Researcher: The target is a DUF3717 domain-containing protein from the Rhizobium/Agrobacterium group: MRPFLETSFGPTELEIIEAVLNHWRNQHAVPKESPDADIAAAVMINLFREGYQTIPELRRAAAEHKALSELVP

The starting binder is a nanobody: EVQLVESGGGLVQAGGSLRLSCAASGFTFDDYLMDWYRQAPGKQRVVVASIGIFGLVYYSNSVKGRFTISRDNAKNTVYLQMNSLKPEDTAVYYCAAKDGDEVGSDDHYWGQGTQVTVSS

Co-folded model of the target and the binder:
Amino acid sequence: MRPFLETSFGPTELEIIEAVLNHWRNQHAVPKESPDADIAAAVMINLFREGYQTIPELRRAAAEHKALSELVP
Amino acid sequence: EVQLVESGGGLVQAGGSLRLSCAASGFTFDDYLMDWYRQAPGKQRVVVASIGIFGLVYYSNSVKGRFTISRDNAKNTVYLQMNSLKPEDTAVYYCAAKDGDEVGSDDHYWGQGTQVTVSS
């Protein structure tokens, strides 16, 4: 992933986002360093800002997100 | 054995620049979130910048626009480029690593710290 995506979140919030992203990419066999992972990271940052700020909330919101479902078959 | 070894600290004039490095060994570097913390005299240790496994970065408001965190997974090294340094940036700077899959854990690996002193 280059360049790095800047967030306004602290390390705890970054951990939550990355844990959900890692779970999502493993579930869909998406490589860690890939354009799809970059897009998913951006989507999850936005969902976190919208208020989905726990692992269950963010994971559910990501599973329902149209842009993420269109990235993977 | 886990080791985090910071380098690059020192004395610098206000407005100057320093680049800190943290060389890591003893764990799978690519799977860890890497942080820079600092502790000013009489203050609590606080996060300055973080870089995640997927390249998400965080900066505290006090350093945003002046500091840049980066990582080189091939060299197991995280960097902090510090520009436009101010006397309030004077602190011991610590490298820290946390397993990206252990959310909510207090388990960090810590370096020994490197002193940064910014004179006016």
């Amino acid at each position: 992933m280059r360049p790095f995506l800047e967030t306004s979140f602290g390390p705890t919030e970054l951990e939550i986002i990355e844990a959900v992203l890692n779970h999502w990419r493993n579930q869909h066999a998406v490589p860690k360093e890939s354009p799809d992972a970059d897009i998913a990271a951006a989507v999850m940052i936005n969902l976190f800002r919208e208020g989905y700020q726990t692992i269950p909330e963010l994971r559910r919101a990501a599973a329902e997100h149209k842009a993420l479902s269109e990235l993977v078959p | 054995e886990v080791q985090l070894v910071e380098s690059g600290g020192g004395l610098v004039q206000a407005g100057g620049s320093l680049r800190l490095s943290c060389a890591a060994s003893g764990f799978t570097f690519d799977d860890y979130l890497m942080d820079w913390y600092r502790q000013a005299p009489g203050k609590q240790r606080v996060v300055v910048a973080s870089i995640g496994i997927f390249g998400l970065v965080y900066y505290s408001n006090s350093v945003k626009g002046r500091f840049t965190i980066s990582r080189d997974n091939a060299k197991n090294t995280v960097y902090l480029q510090m520009n436009s340094l101010k006397p309030e940036d004077t602190a011991v700077y610590y490298c820290a690593a946390k397993d990206g899959d252990e959310v909510g854990s207090d388990d960090h690996y810590w370096g020994q710290g490197t002193q940064v002193t910014v004179s006016s």

How does it sit?

Modeller: Every structure and binding outcome here is predicted, not measured. Numbering is sequential along each chain, with no antibody scheme.

The binder's CDR2 loop supplies most contacts. Its G55 and V57 pair with the target backbone at L5 and T7, its L56 rests against target L14 and I17, and its F54 lies among target E18, L21, N22, R25 and K32. In CDR3, K98 forms a salt bridge with target E15, and D101 hydrogen-bonds to target N22.

Researcher: In the model, does D31Y+G52Q tighten or loosen the complex?

Modeller: It loosens the predicted complex. In CDR1, D31 gives up the charge that pairs with target K32, while CDR2 gains bulk at 52, near target L14 and E18. Either could hurt, but the mutant cannot be placed reliably.

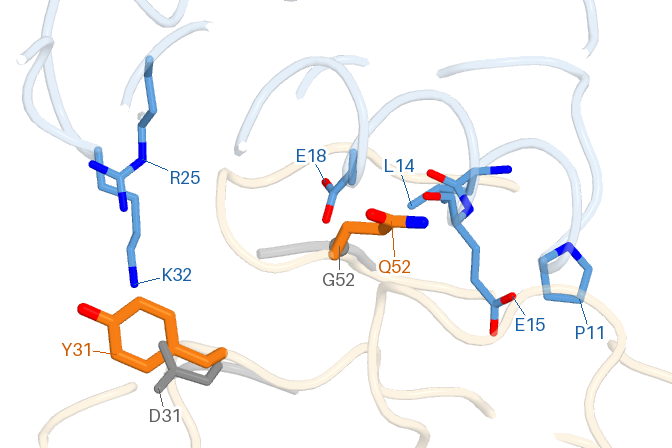
D31Y+G52Q is laid onto the earlier pose, with old side chains gray, new ones orange and target residues, including L14, E18 and K32, blue. Each close-up shows one of several predicted models, with close polar atoms joined by dashes; the description keeps to bonds found in a majority of the models.

Researcher: Is predicted binding worse or better with S50Y+G52M?

Modeller: Worse. Both small CDR2 residues originally graze target L14. Larger ones may not fit, though no dependable pose emerges to show it.

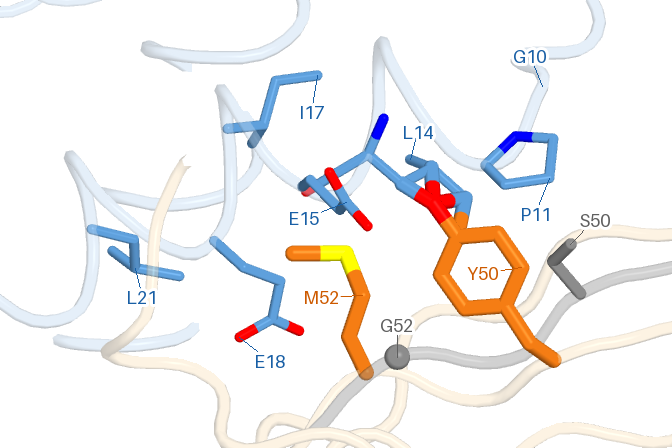
S50Y+G52M is shown near target P11, L14 and E18.

Researcher: True or false: V57T+D99Y is predicted to bind less tightly than the start.

Modeller: True. Binder V57 lies against target F4 and E6, where threonine would be more polar; D99 in CDR3 has no steady contact. The mutant's placement is uncertain, and neither mutation can be singled out.

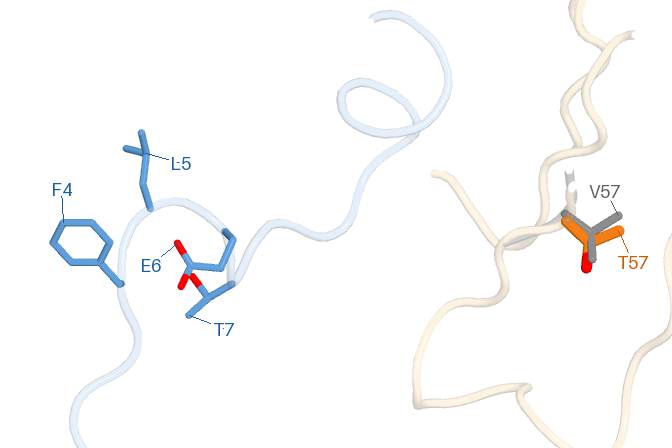
V57T is shown with target F4, L5, E6 and T7.

Researcher: Does S50T+G100D tighten or loosen the modelled complex?

Modeller: Neither appreciably, so the start remains the working design. Like serine, T50 only brushes target P11 and L14. In CDR3, G100 skims target A19, and aspartate adds just glancing contact with target E18 and N22.

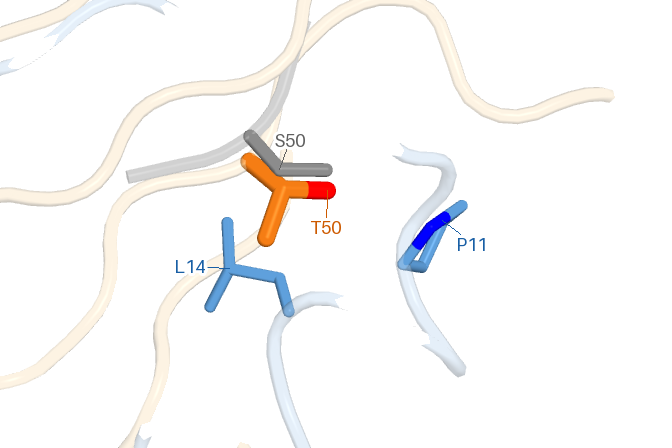
S50T is shown beside target P11 and L14.

Researcher: Is predicted binding worse or better with G100V?

Modeller: Far better, and this becomes the working design. Valine packs against target E18 and N22, plausibly because its branched, nonpolar side chain covers helix surface that glycine leaves open, without bringing aspartate's charge near a glutamate. Elsewhere, binder D30 gains a backbone hydrogen bond to target K32, while binder G104 loses one to target E15.

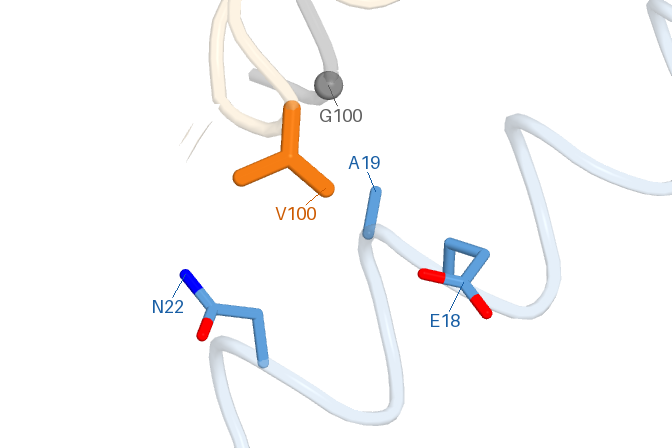
G100V is shown with target E18, A19 and N22.

Researcher: True or false: adding G55R+D107P weakens predicted binding.

Modeller: False; it strengthens it, and both mutations are kept. G55 only brushes the target in the working design, whereas arginine forms a salt bridge with target E33. Position 107 in CDR3 has no steady contact before or after, though proline might stiffen the loop. Binder N73 also gains a hydrogen bond to target E33, and binder G104 regains its bond. The credit cannot be divided between the mutations.

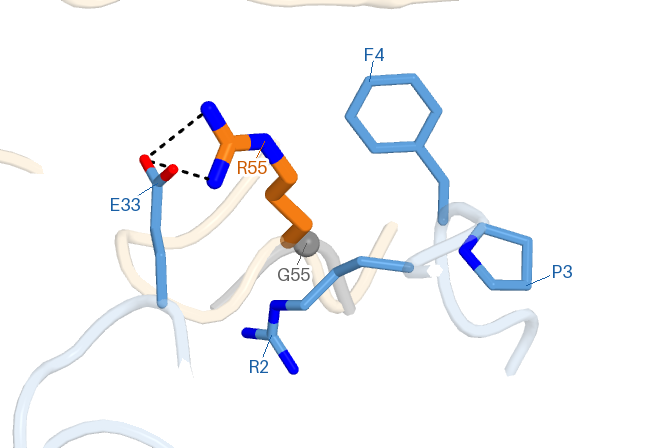
G55R is shown with target R2, P3, F4 and E33.

Researcher: Does E102N tighten or loosen the computed complex?

Modeller: Neither, and it is not kept. Both side chains at this CDR3 position merely graze target E15, suggesting that the charge matters little.

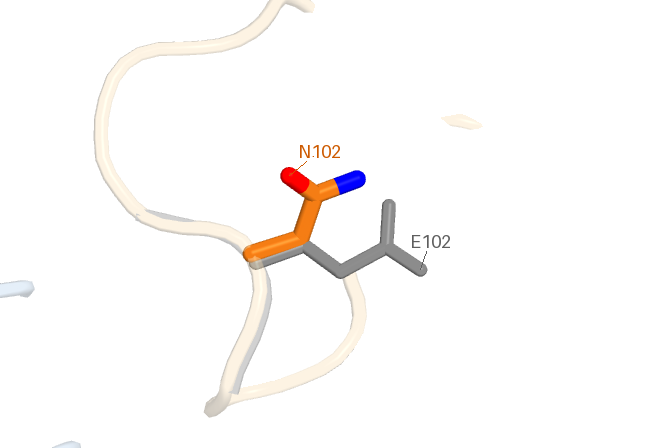
E102N is shown with no target residue close enough to draw.

Researcher: Is binding expected to be worse or better with I53Y?

Modeller: Far worse. In CDR2, isoleucine nestles against target N22 and K32. Tyrosine keeps the K32 contact and the backbone bond to target E18, but both it and binder F54 lose their packing against N22. The links from binder R55 and N73 to target E33 also vanish, so the ring may displace the loop.

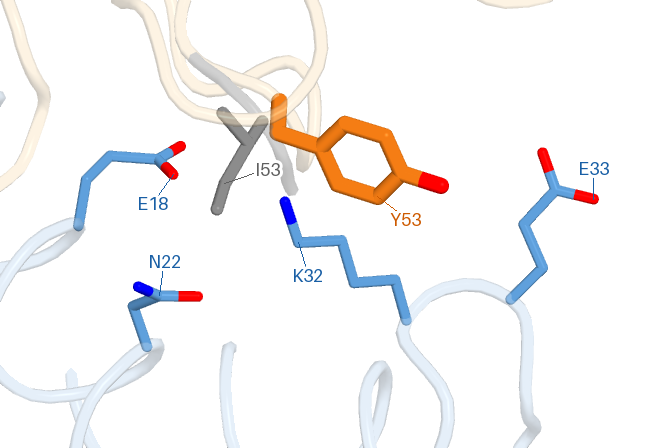
I53Y is shown with target E18, N22, K32 and E33.

Researcher: True or false: the K98Y mutant is predicted to bind less tightly than the working design.

Modeller: True. Tyrosine still leans on target E15 but cannot replace lysine's salt bridge, which probably explains the loss. New contact between framework V47 and target P11 does not make up for it.

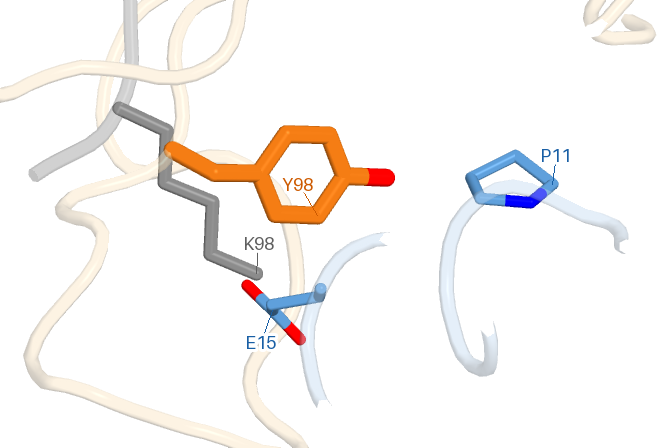
K98Y is shown beside target P11 and E15.

Researcher: In the model, does I51L+I53T tighten or loosen the complex?

Modeller: It loosens the predicted complex greatly. In CDR2, L51 newly reaches target F4, while T53 trades packing against target N22 and K32 for hydrogen bonds to target E18 and N22. Binder F54 shifts from target E18, N22 and R25 toward D38 and A41. The new contacts apparently cannot offset that rearrangement, whichever mutation causes it.

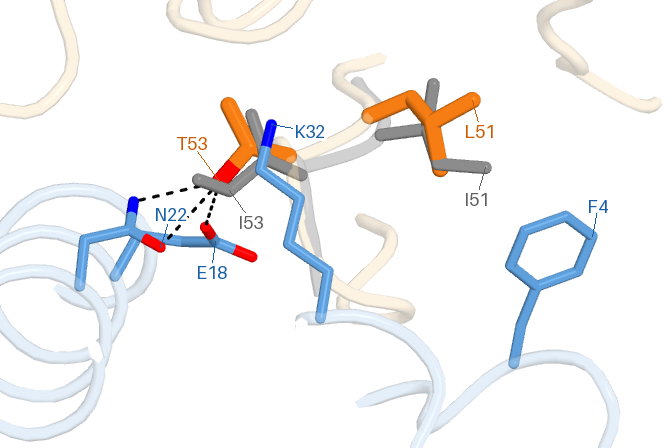
I51L+I53T is shown with target F4, E18, N22 and K32.

Researcher: Is predicted binding worse or better with F54S?

Modeller: Worse. Serine hydrogen-bonds to target E18 and R25 but gives up the ring's broad contact, which also spans target L21, N22 and K32. Long charged side chains have hydrocarbon stems, which may be why this polar-looking patch suits phenylalanine.

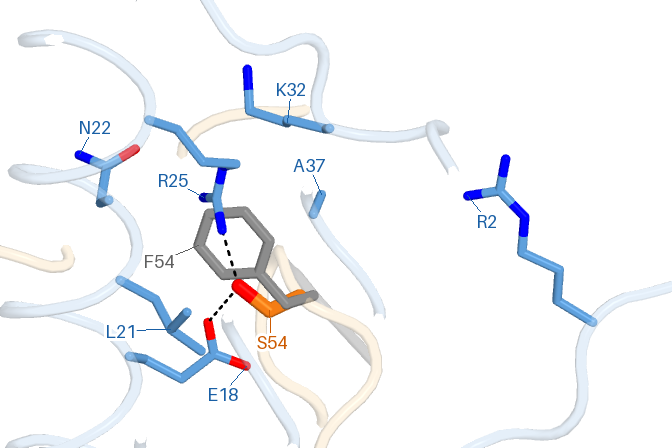
F54S is shown among target E18, L21, N22, R25 and K32.

Researcher: True or false: G104N weakens modelled binding.

Modeller: False; it is roughly equal, and glycine stays. This CDR3 position bonds to target E15 through its backbone, which asparagine does too.

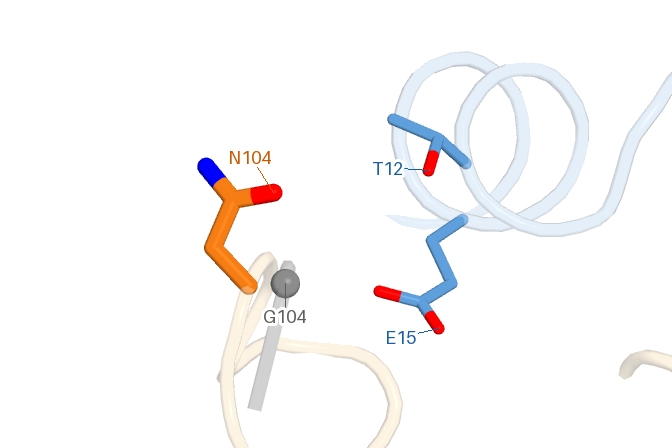
G104N is shown near target T12 and E15.

Researcher: Does R55Q tighten or loosen the predicted complex?

Modeller: Neither, so arginine stays. Glutamine loses the salt bridge and only skims target E18 and E33. That suggests the bridge is dispensable and may not explain the gain from G55R+D107P.

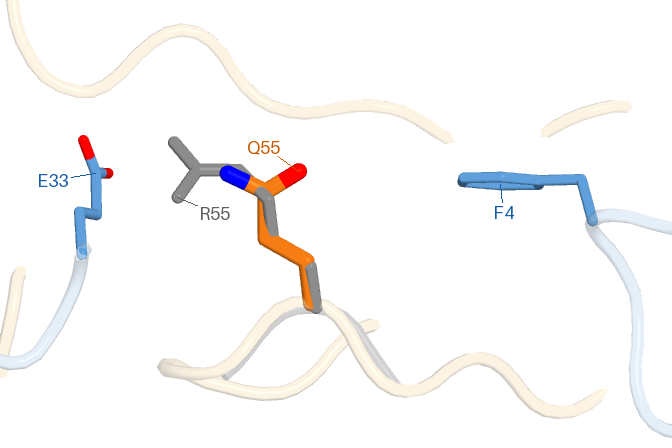
R55Q is shown with target F4 and E33.

Researcher: Is computed binding worse or better with L33Q?

Modeller: Better, and it joins the working design. In CDR1, leucine presses against target L14, E15 and E18, whereas glutamine scarcely reaches L14 and E15. That local change does not explain the gain, but CDR2 may settle better: binder L56 now meets target F9, V57 pairs with that residue's backbone, and binder Y59 gains a backbone hydrogen bond to target S8.

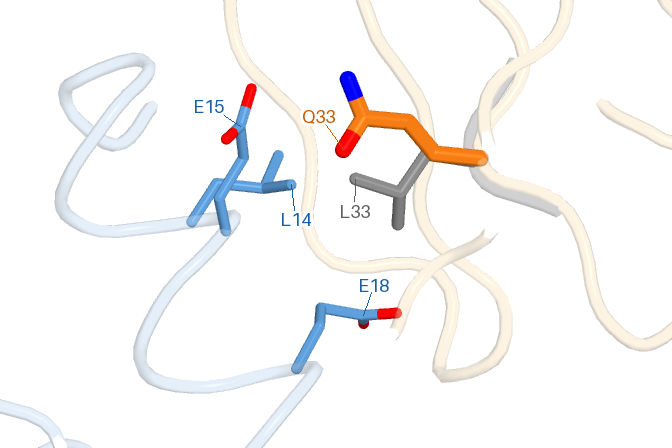
L33Q is shown with target L14, E15 and E18.

Researcher: True or false: G52Y+D101F is predicted to bind less tightly than the working design.

Modeller: True, by a wide margin. One ring replaces glycine beside target E18, and another replaces the aspartate that bonds to target N22. Crowding or the lost bond could be responsible, but there is no trustworthy pose to check.

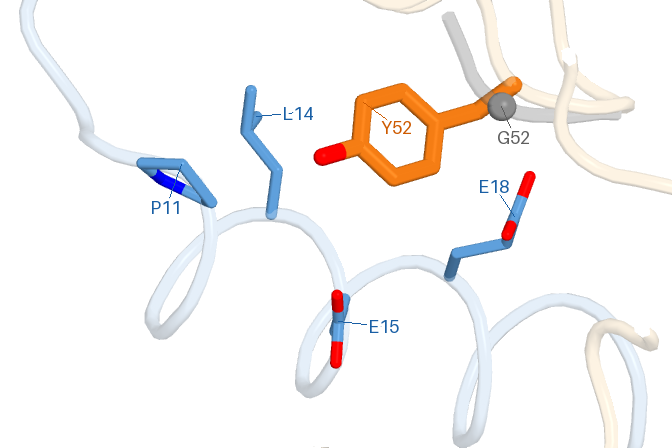
G52Y is shown near target P11, L14, E15 and E18.

Researcher: Does I53E+D101P tighten or loosen the modelled complex?

Modeller: It loosens it greatly. Glutamate replaces a nonpolar contact with negative charge near target E18, while proline removes the aspartate bonded to target N22 and may bend CDR3. These are inferences, since the mutant's pose is unresolved.

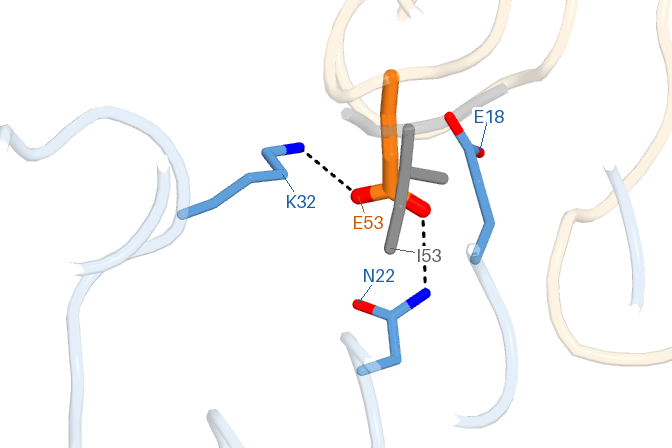
I53E is shown near target E18, N22 and K32.

Researcher: Which design comes out best overall?

Modeller: L33Q+G55R+G100V+D107P, with a confidently modelled interface and far better predicted binding than the start: EVQLVESGGGLVQAGGSLRLSCAASGFTFDDYQMDWYRQAPGKQRVVVASIGIFRLVYYSNSVKGRFTISRDNAKNTVYLQMNSLKPEDTAVYYCAAKDVDEVGSDPHYWGQGTQVTVSS

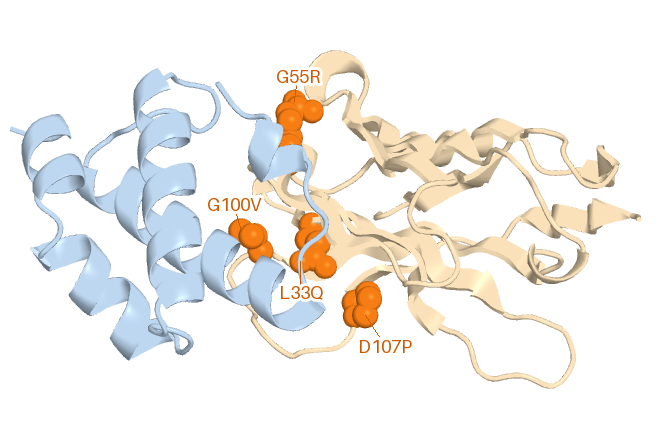
The final complex has the target in pale blue and the binder in pale orange, with side chains that differ from the start as orange spheres.

Researcher: What does this target want from a binder?

Modeller: The predictions favor nonpolar cover around target E18 and N22, supplied by the binder's branched I53 and V100 and aromatic F54. They favor a positive charge at binder 98, facing target E15. The best model also has binder L56 and Y58 against the target's F9 to E18 stretch, binder V57 and Y59 making backbone bonds to the target loop, and binder D101 bonded to target N22.

On the binder, glutamine is favored over leucine at 33, while 55, 102 and 104 tolerate the polar replacements tried. The predictions argue against tyrosine at 53 or 98 and serine at 54. They also discourage enlarging G52 or making 53 polar, although those mutations appear only alongside others.